Nanobody replacements against a DUF2267 domain-containing protein

The target was a DUF2267 domain-containing protein from Cyanobacteriota: MNYDQFIKTVKESGQFSDRDSAIKSTKAVLETMRERLLGDEASNLAAQLPAELGDCLRGREGQMGDNFKIEEFYTRVANREGVDIETAASHARTVMTVLSQAVSPGEFADVRVNFAKDYDELFVEVAQR

The starting nanobody, numbered sequentially like the target, was: QVQLVETGGGLVQPGGSLRLSCTASGFTFRLYPMNWVRQAPGKGLEWLSGISGSGDRTSYADSVKGRFTISRDNAKNTLYLQMNSLQPDDTAVYFCARKRTYLLGPDLSQIDYWGQGTQVTVSS

Predicted starting complex, target first:
């Protein structure tokens, strides 16, 4: 899935009003994932994405992820995106679903292992592959 | 619409205890960090304590640390403040406040909704 296809899919699935809003939300989610994931896992994920999106995940190689719960994940997304926290939660689920379609099942499974059980709600629509 | 309703205020003697409650409605309570803030007569707002959405992290102002305990029950959409060893200078209106940032601390600019407050009076 190339950059334009990824953003188009996010925009349509998340009912974004415009492309710039879908880009901003996508980048907010990926940058928050960079903070939560092991740095080497974030780099592995980045290698399967278009460079514009993969750049959101790079730069923490060899570093441990920050240990925060799903509620703080959503708050971090909201603060980056400039939207309400409930809106950010909906956007994060949308972006995660598109991400699962864009990368190999093995890579997505490796990403998912980094998340504790409280994150299960982030993946509620992913299992439809 | 977002609503925050504080209860549990009242008159108490020095050294006494009170428990404040804040019932939340109109939003998904567990997602939002919550705070207690007070305003003493003729003074500005004083941040007292904050708690993360999950309740796993808390923070306190030095003036209340060890005496006050913030907690939440996400199943009941309720925020609590247990206040012990109350002194006359704890006399204030106490506000429940919703925060839009994950950072726990005294930055009141990140509060987007306030309750109407409950009066606490510490007097002999």

The structures and outcomes described here came from a structural model and are plausible predictions that no experiment has verified.

Candidate 1 combined R57Y in CDR2 with R100Q in CDR3. R57 had formed a salt bridge with target E72, and the R100 backbone had hydrogen-bonded to target N79. Predicted binding was stronger, and this became the baseline. Y57 lay against target E72 and hydrogen-bonded to the backbone of target N67, while Q100 bonded to target D84. Binder S52 and the G53 backbone gained hydrogen bonds to target E72, which lost contact with binder Y102. Removing arginine may have let CDR2 settle around that glutamate, although neither replacement was tested alone.

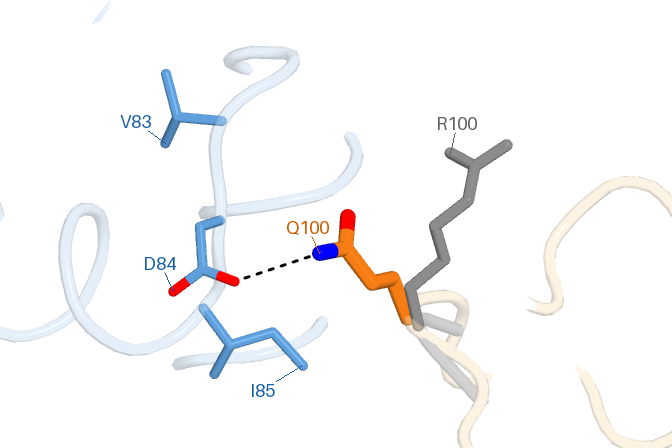
R100Q is shown near target V83, D84 and I85, with the old side chain gray, the new one orange and target residues blue. In every panel, a dashed line is a polar contact in that particular model; some don't hold up in repeat predictions, and the text doesn't count them.

Candidate 2 made G53N and Y57K in CDR2. The G53 backbone had bonded to target E72, and Y57 had contacted target N67 and E72. The pair underperformed badly in silico, and no reliable complex emerged. The loop may have needed glycine's flexibility, the aromatic ring, or both.

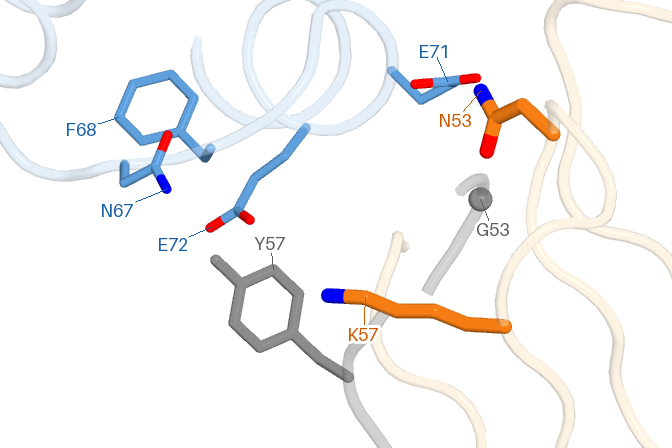
G53N and Y57K are shown near target N67, F68, E71 and E72.

Candidate 3 paired Y32Q in CDR1 with S54K in CDR2. Y32 had hydrogen-bonded to target D84 and rested against D84, I85 and E86. S54 had touched target K69 and E71 and bonded to target E72 through both backbone and side chain. Predicted binding was far weaker, with no dependable placement. Losing the ring or the serine hydroxyl could have been responsible.

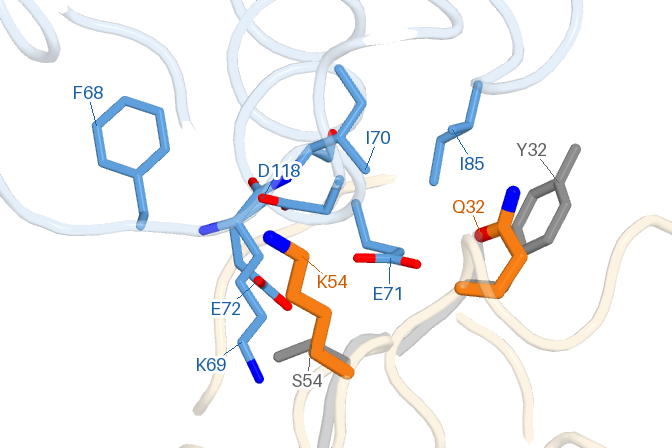
Y32Q and S54K are overlaid on the baseline pose near target K69, E71, E72 and I85.

Candidate 4 combined S54K with K99L in CDR3. S54 had bonded to target E72, whereas K99 had only grazed target I85. It was predicted to bind much more weakly, and its contacts were unresolved. Lysine's charge should suit nearby glutamates, but its length may not have fitted the serine's site. An effect of K99L could not be excluded.

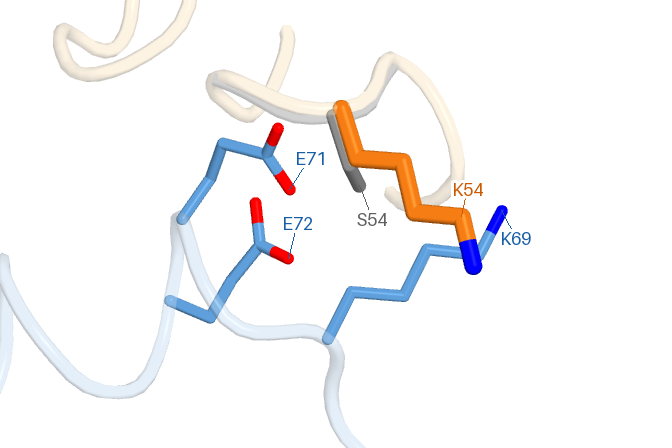
S54K is overlaid on the baseline pose near target K69, E71 and E72.

Candidate 5 carried Y32T and, in CDR2, S52F. Y32 had covered target D84 through E86, and S52 had hydrogen-bonded to target E72. Predicted binding fell sharply, and the model found no convincing arrangement. Phenylalanine offered the carboxylate no hydrogen bond and threonine lacked tyrosine's reach, so either may have hurt.

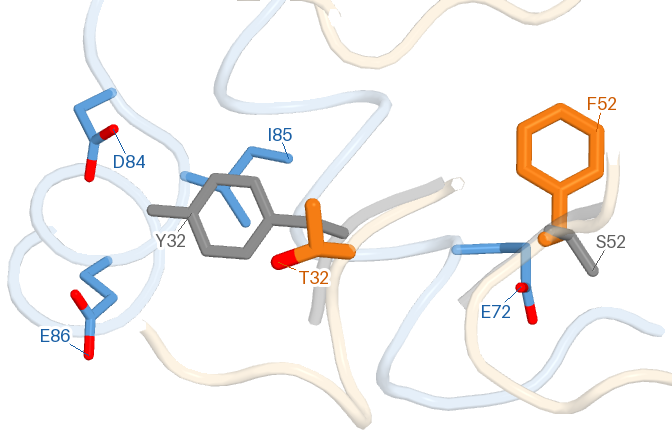
S52F and Y32T are overlaid on the baseline pose near target E72, D84, I85 and E86.

Candidate 6 made the single replacement R30N in CDR1, where arginine had formed salt bridges with target E71 and E121. It was predicted to bind far more weakly and could not be placed with confidence. Short, neutral asparagine probably could not substitute for a long cation linking two acidic residues.

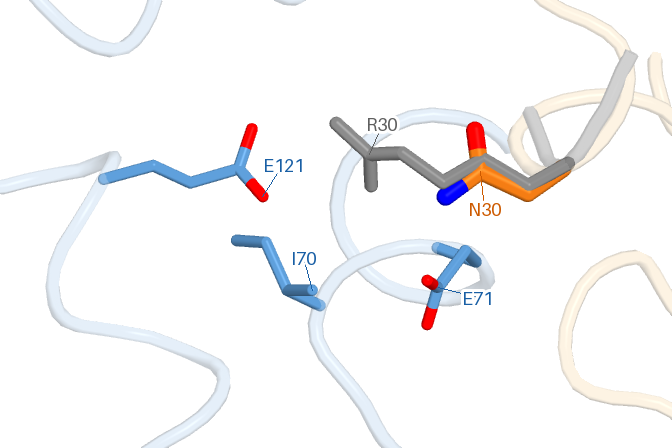
R30N is overlaid on the baseline pose near target I70, E71 and E121.

Candidate 7 joined T28V and R30L in CDR1. T28 had hydrogen-bonded to target E86, and R30 had paired with target E71 and E121. It greatly underperformed the baseline in silico, leaving no trustworthy interface. Both replacements put hydrocarbon where polar groups had met carboxylates, a likely mismatch, though their effects were not separated.

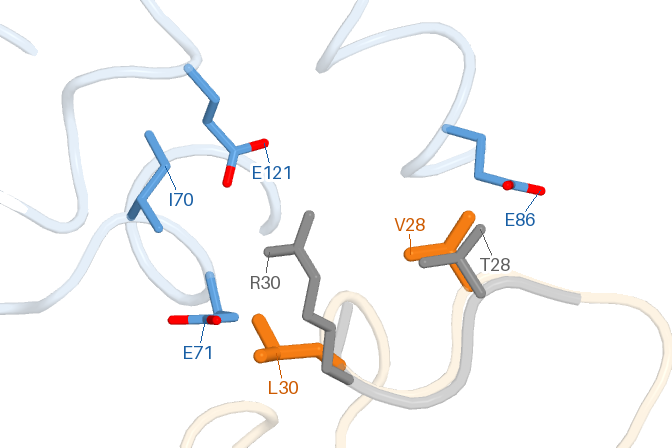
T28V and R30L are overlaid on the baseline pose near target E71, E86 and E121.

Candidate 8 changed CDR3 with T101V and S109P. T101 had hydrogen-bonded to target N79, while S109 had made no consistent contact. Predicted binding was much weaker, and the orientation was uncertain. The missing threonine hydroxyl could have explained this, and proline might also have altered the loop.

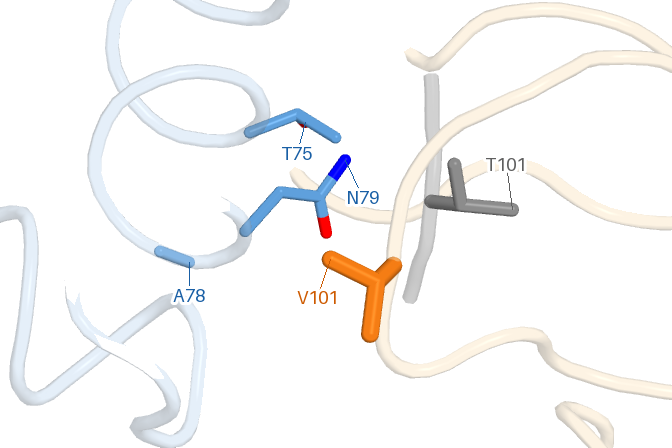
T101V is overlaid on the baseline pose near target T75, A78 and N79.

Candidate 9 combined Y32V with Y102L. Y32 had lain along target D84 through E86, and Y102 in CDR3 had leaned on the target helix at T75 and R76. The design was predicted to bind far more weakly, without a well-defined complex. Smaller aliphatic side chains may have failed to cover one or both surfaces.

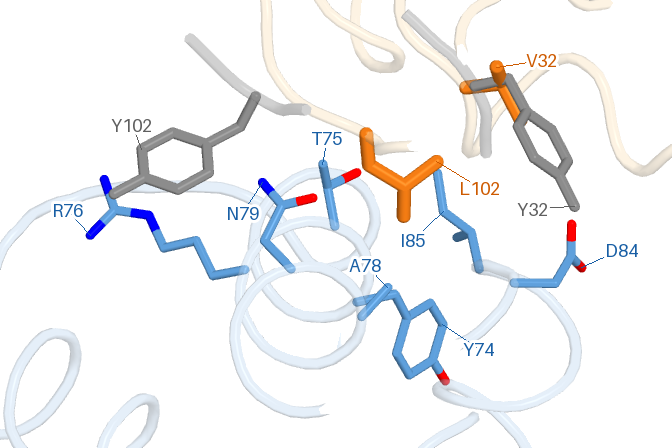
Y32V and Y102L are overlaid on the baseline pose near target T75, R76, D84 and I85.

Candidate 10 tested Y32L alone, replacing the ring that had contacted target D84, I85 and E86. It underperformed by a wide margin in silico, and no new contacts could be assigned. Hydrophobic bulk was apparently insufficient here, suggesting a need for tyrosine's flat ring, its hydrogen bond to target D84, or both.

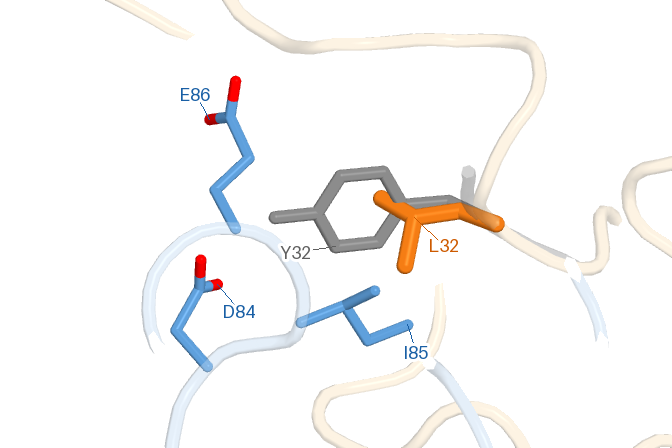
Y32L is overlaid on the baseline pose near target D84, I85 and E86.

Candidate 11 introduced P33Y and S54R. P33 in CDR1 had brushed target T75 and I85, and S54 had bonded to target E72. Predicted binding was far weaker, with no reliable placement. Arginine, like lysine, may have been too large for position 54, but removing proline could also have reshaped CDR1.

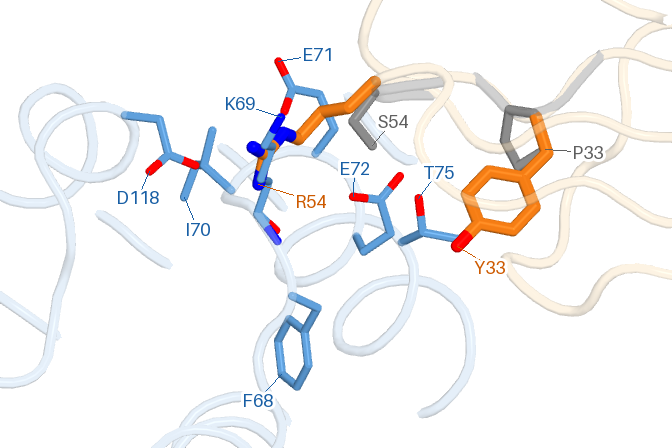
P33Y and S54R are overlaid on the baseline pose near target K69, E71, E72 and T75.

Candidate 12 paired R30Y with P33L. R30 had bridged target E71 and E121, while P33 had lightly touched target T75 and I85. It was predicted to bind much more weakly, and the interface was unresolved. This fitted a need for positive charge at position 30, although P33L may have contributed.

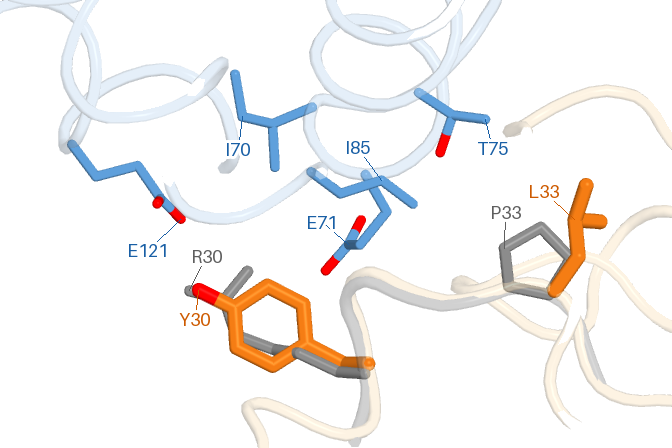
R30Y and P33L are overlaid on the baseline pose near target E71, T75, I85 and E121.

Candidate 13 made T101V by itself, at the residue that had hydrogen-bonded to target N79. Predicted binding dropped steeply, and no convincing complex formed. Valine is nearly threonine's shape but has a methyl in place of the hydroxyl, so that bond was probably important. S109P was therefore not needed to explain candidate 8.

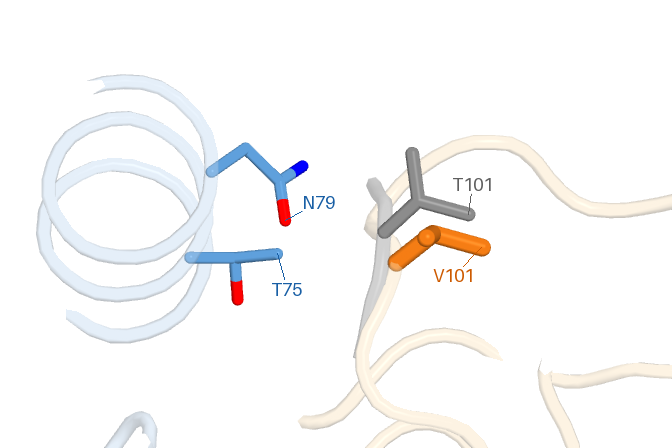
T101V is shown near target T75 and N79.

Candidate 14 combined T28R and T101Y, replacing threonines that had bonded to target E86 and N79, respectively. It heavily underperformed in silico and yielded no dependable contacts. Both new side chains could donate hydrogen bonds, so size or geometry may have been the obstacle at either site.

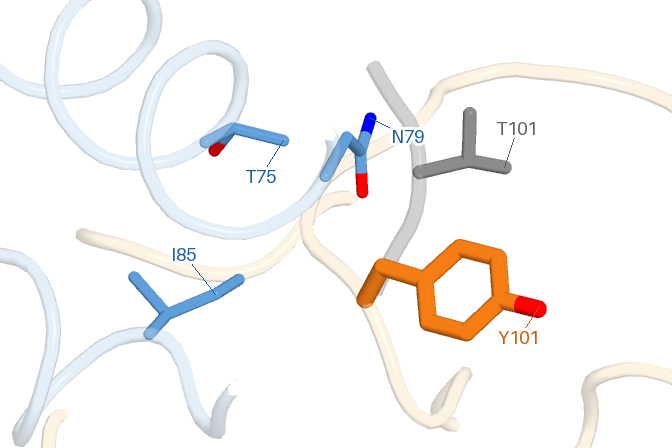
T101Y is overlaid on the baseline pose near target T75, N79 and I85.

Candidate 15 carried P33S and Y102F. P33 had skimmed target T75 and I85, and Y102 had rested on target T75 and R76. Predicted binding was much weaker, with the placement uncertain. The earlier contacts did not readily explain so large a loss, though proline's rigidity or the tyrosine hydroxyl may have mattered.

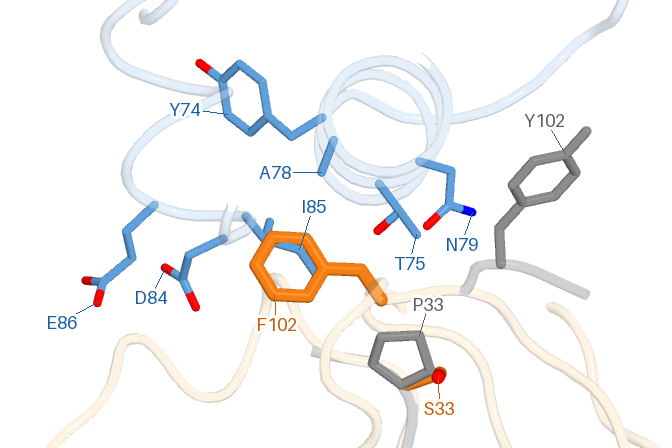
P33S and Y102F are overlaid on the baseline pose near target T75, N79 and I85.

Candidate 16 made S52R, where serine had touched and hydrogen-bonded to target E72. It was predicted to bind far more weakly. R52 formed a salt bridge with that glutamate and binder Y102 regained contact with it, but binder G53 and S54 lost their hydrogen bonds to it. The long side chain probably disrupted a network worth more than the new charge pair.

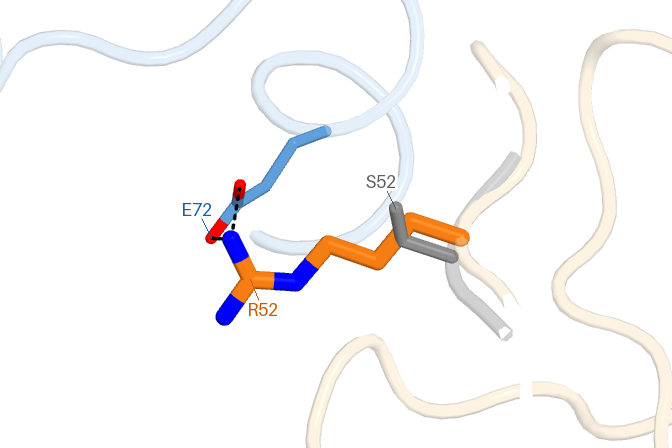
S52R is shown beside target E72.

Candidate 17 made Y57F. The tyrosine had lain against target E72 and hydrogen-bonded to the backbone of target N67. This candidate outperformed the baseline in silico and replaced it. F57 lost the hydrogen bond, stayed against target E72 and gained contact with target F68. Nonpolar packing apparently suited this edge of the site better than the hydroxyl's bond.

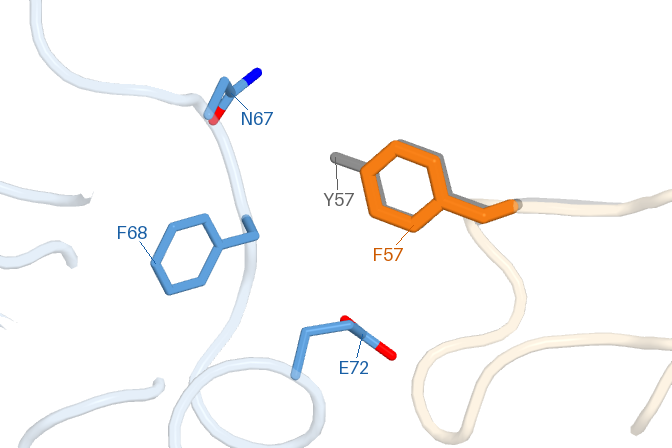
Y57F is shown near target N67, F68 and E72.

Candidate 18 added T28S and Y32H to the new baseline. T28 had bonded to target E86, while Y32 had bonded to target D84 and touched target I85. Predicted binding was far weaker, and no reliable complex emerged. Histidine may have lacked tyrosine's reach, in keeping with the other replacements there, but serine's share of the loss was unknown.

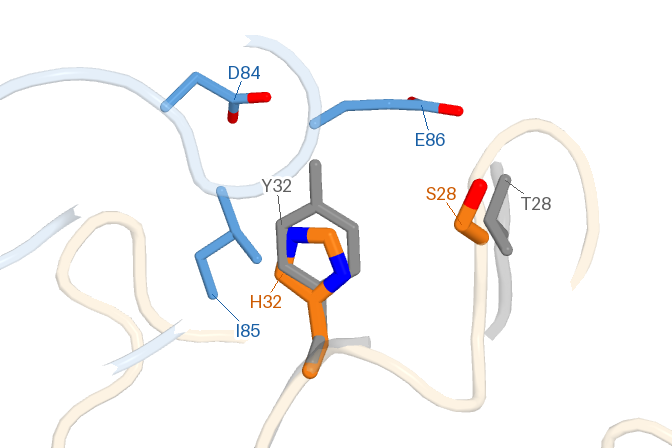
T28S and Y32H are overlaid on the baseline pose near target D84, I85 and E86.

The best design was candidate 17, which carried R57F and R100Q relative to the start. It was predicted to bind far more tightly than the starting nanobody, with moderate confidence in its interface. Its sequence was: QVQLVETGGGLVQPGGSLRLSCTASGFTFRLYPMNWVRQAPGKGLEWLSGISGSGDFTSYADSVKGRFTISRDNAKNTLYLQMNSLQPDDTAVYFCARKQTYLLGPDLSQIDYWGQGTQVTVSS

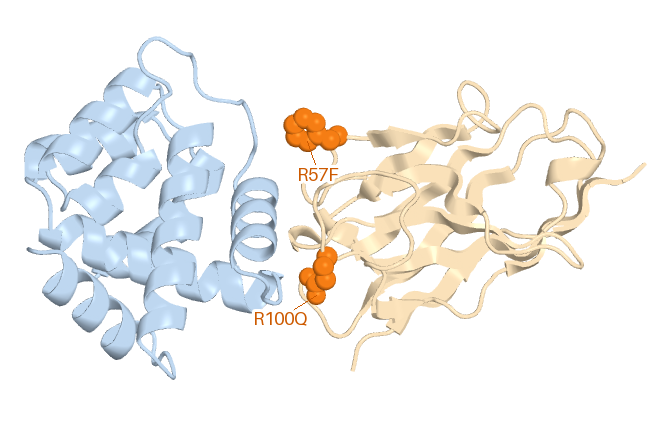
The final complex is shown with the target pale blue, the binder pale orange and the R57F and R100Q side chains as orange spheres.

Overall, the predictions favored closely fitted polar contacts with a largely acidic surface. Single replacements gave the clearest support for a long cation at binder position 30, facing target E71 and E121; tyrosine at 32, against target D84 and I85; a small hydroxyl-bearing residue at 52, beside target E72; and threonine at 101, bonded to target N79. At binder position 57 they favored phenylalanine, against target F68 and E72. Support for binder T28, P33, G53, S54, Q100 and Y102 was less direct, because each changed only in a pair.

The predictions disfavored replacing short hydrogen-bond donors with hydrophobic groups, shrinking binder Y32 and enlarging binder positions 52 to 54. Positive charge was no general remedy for the target's acidity, since every candidate that introduced lysine or arginine underperformed in silico. The favored arrangement was a compact CDR2 that held target E72 through backbone and serine hydrogen bonds, with an aromatic ring alongside.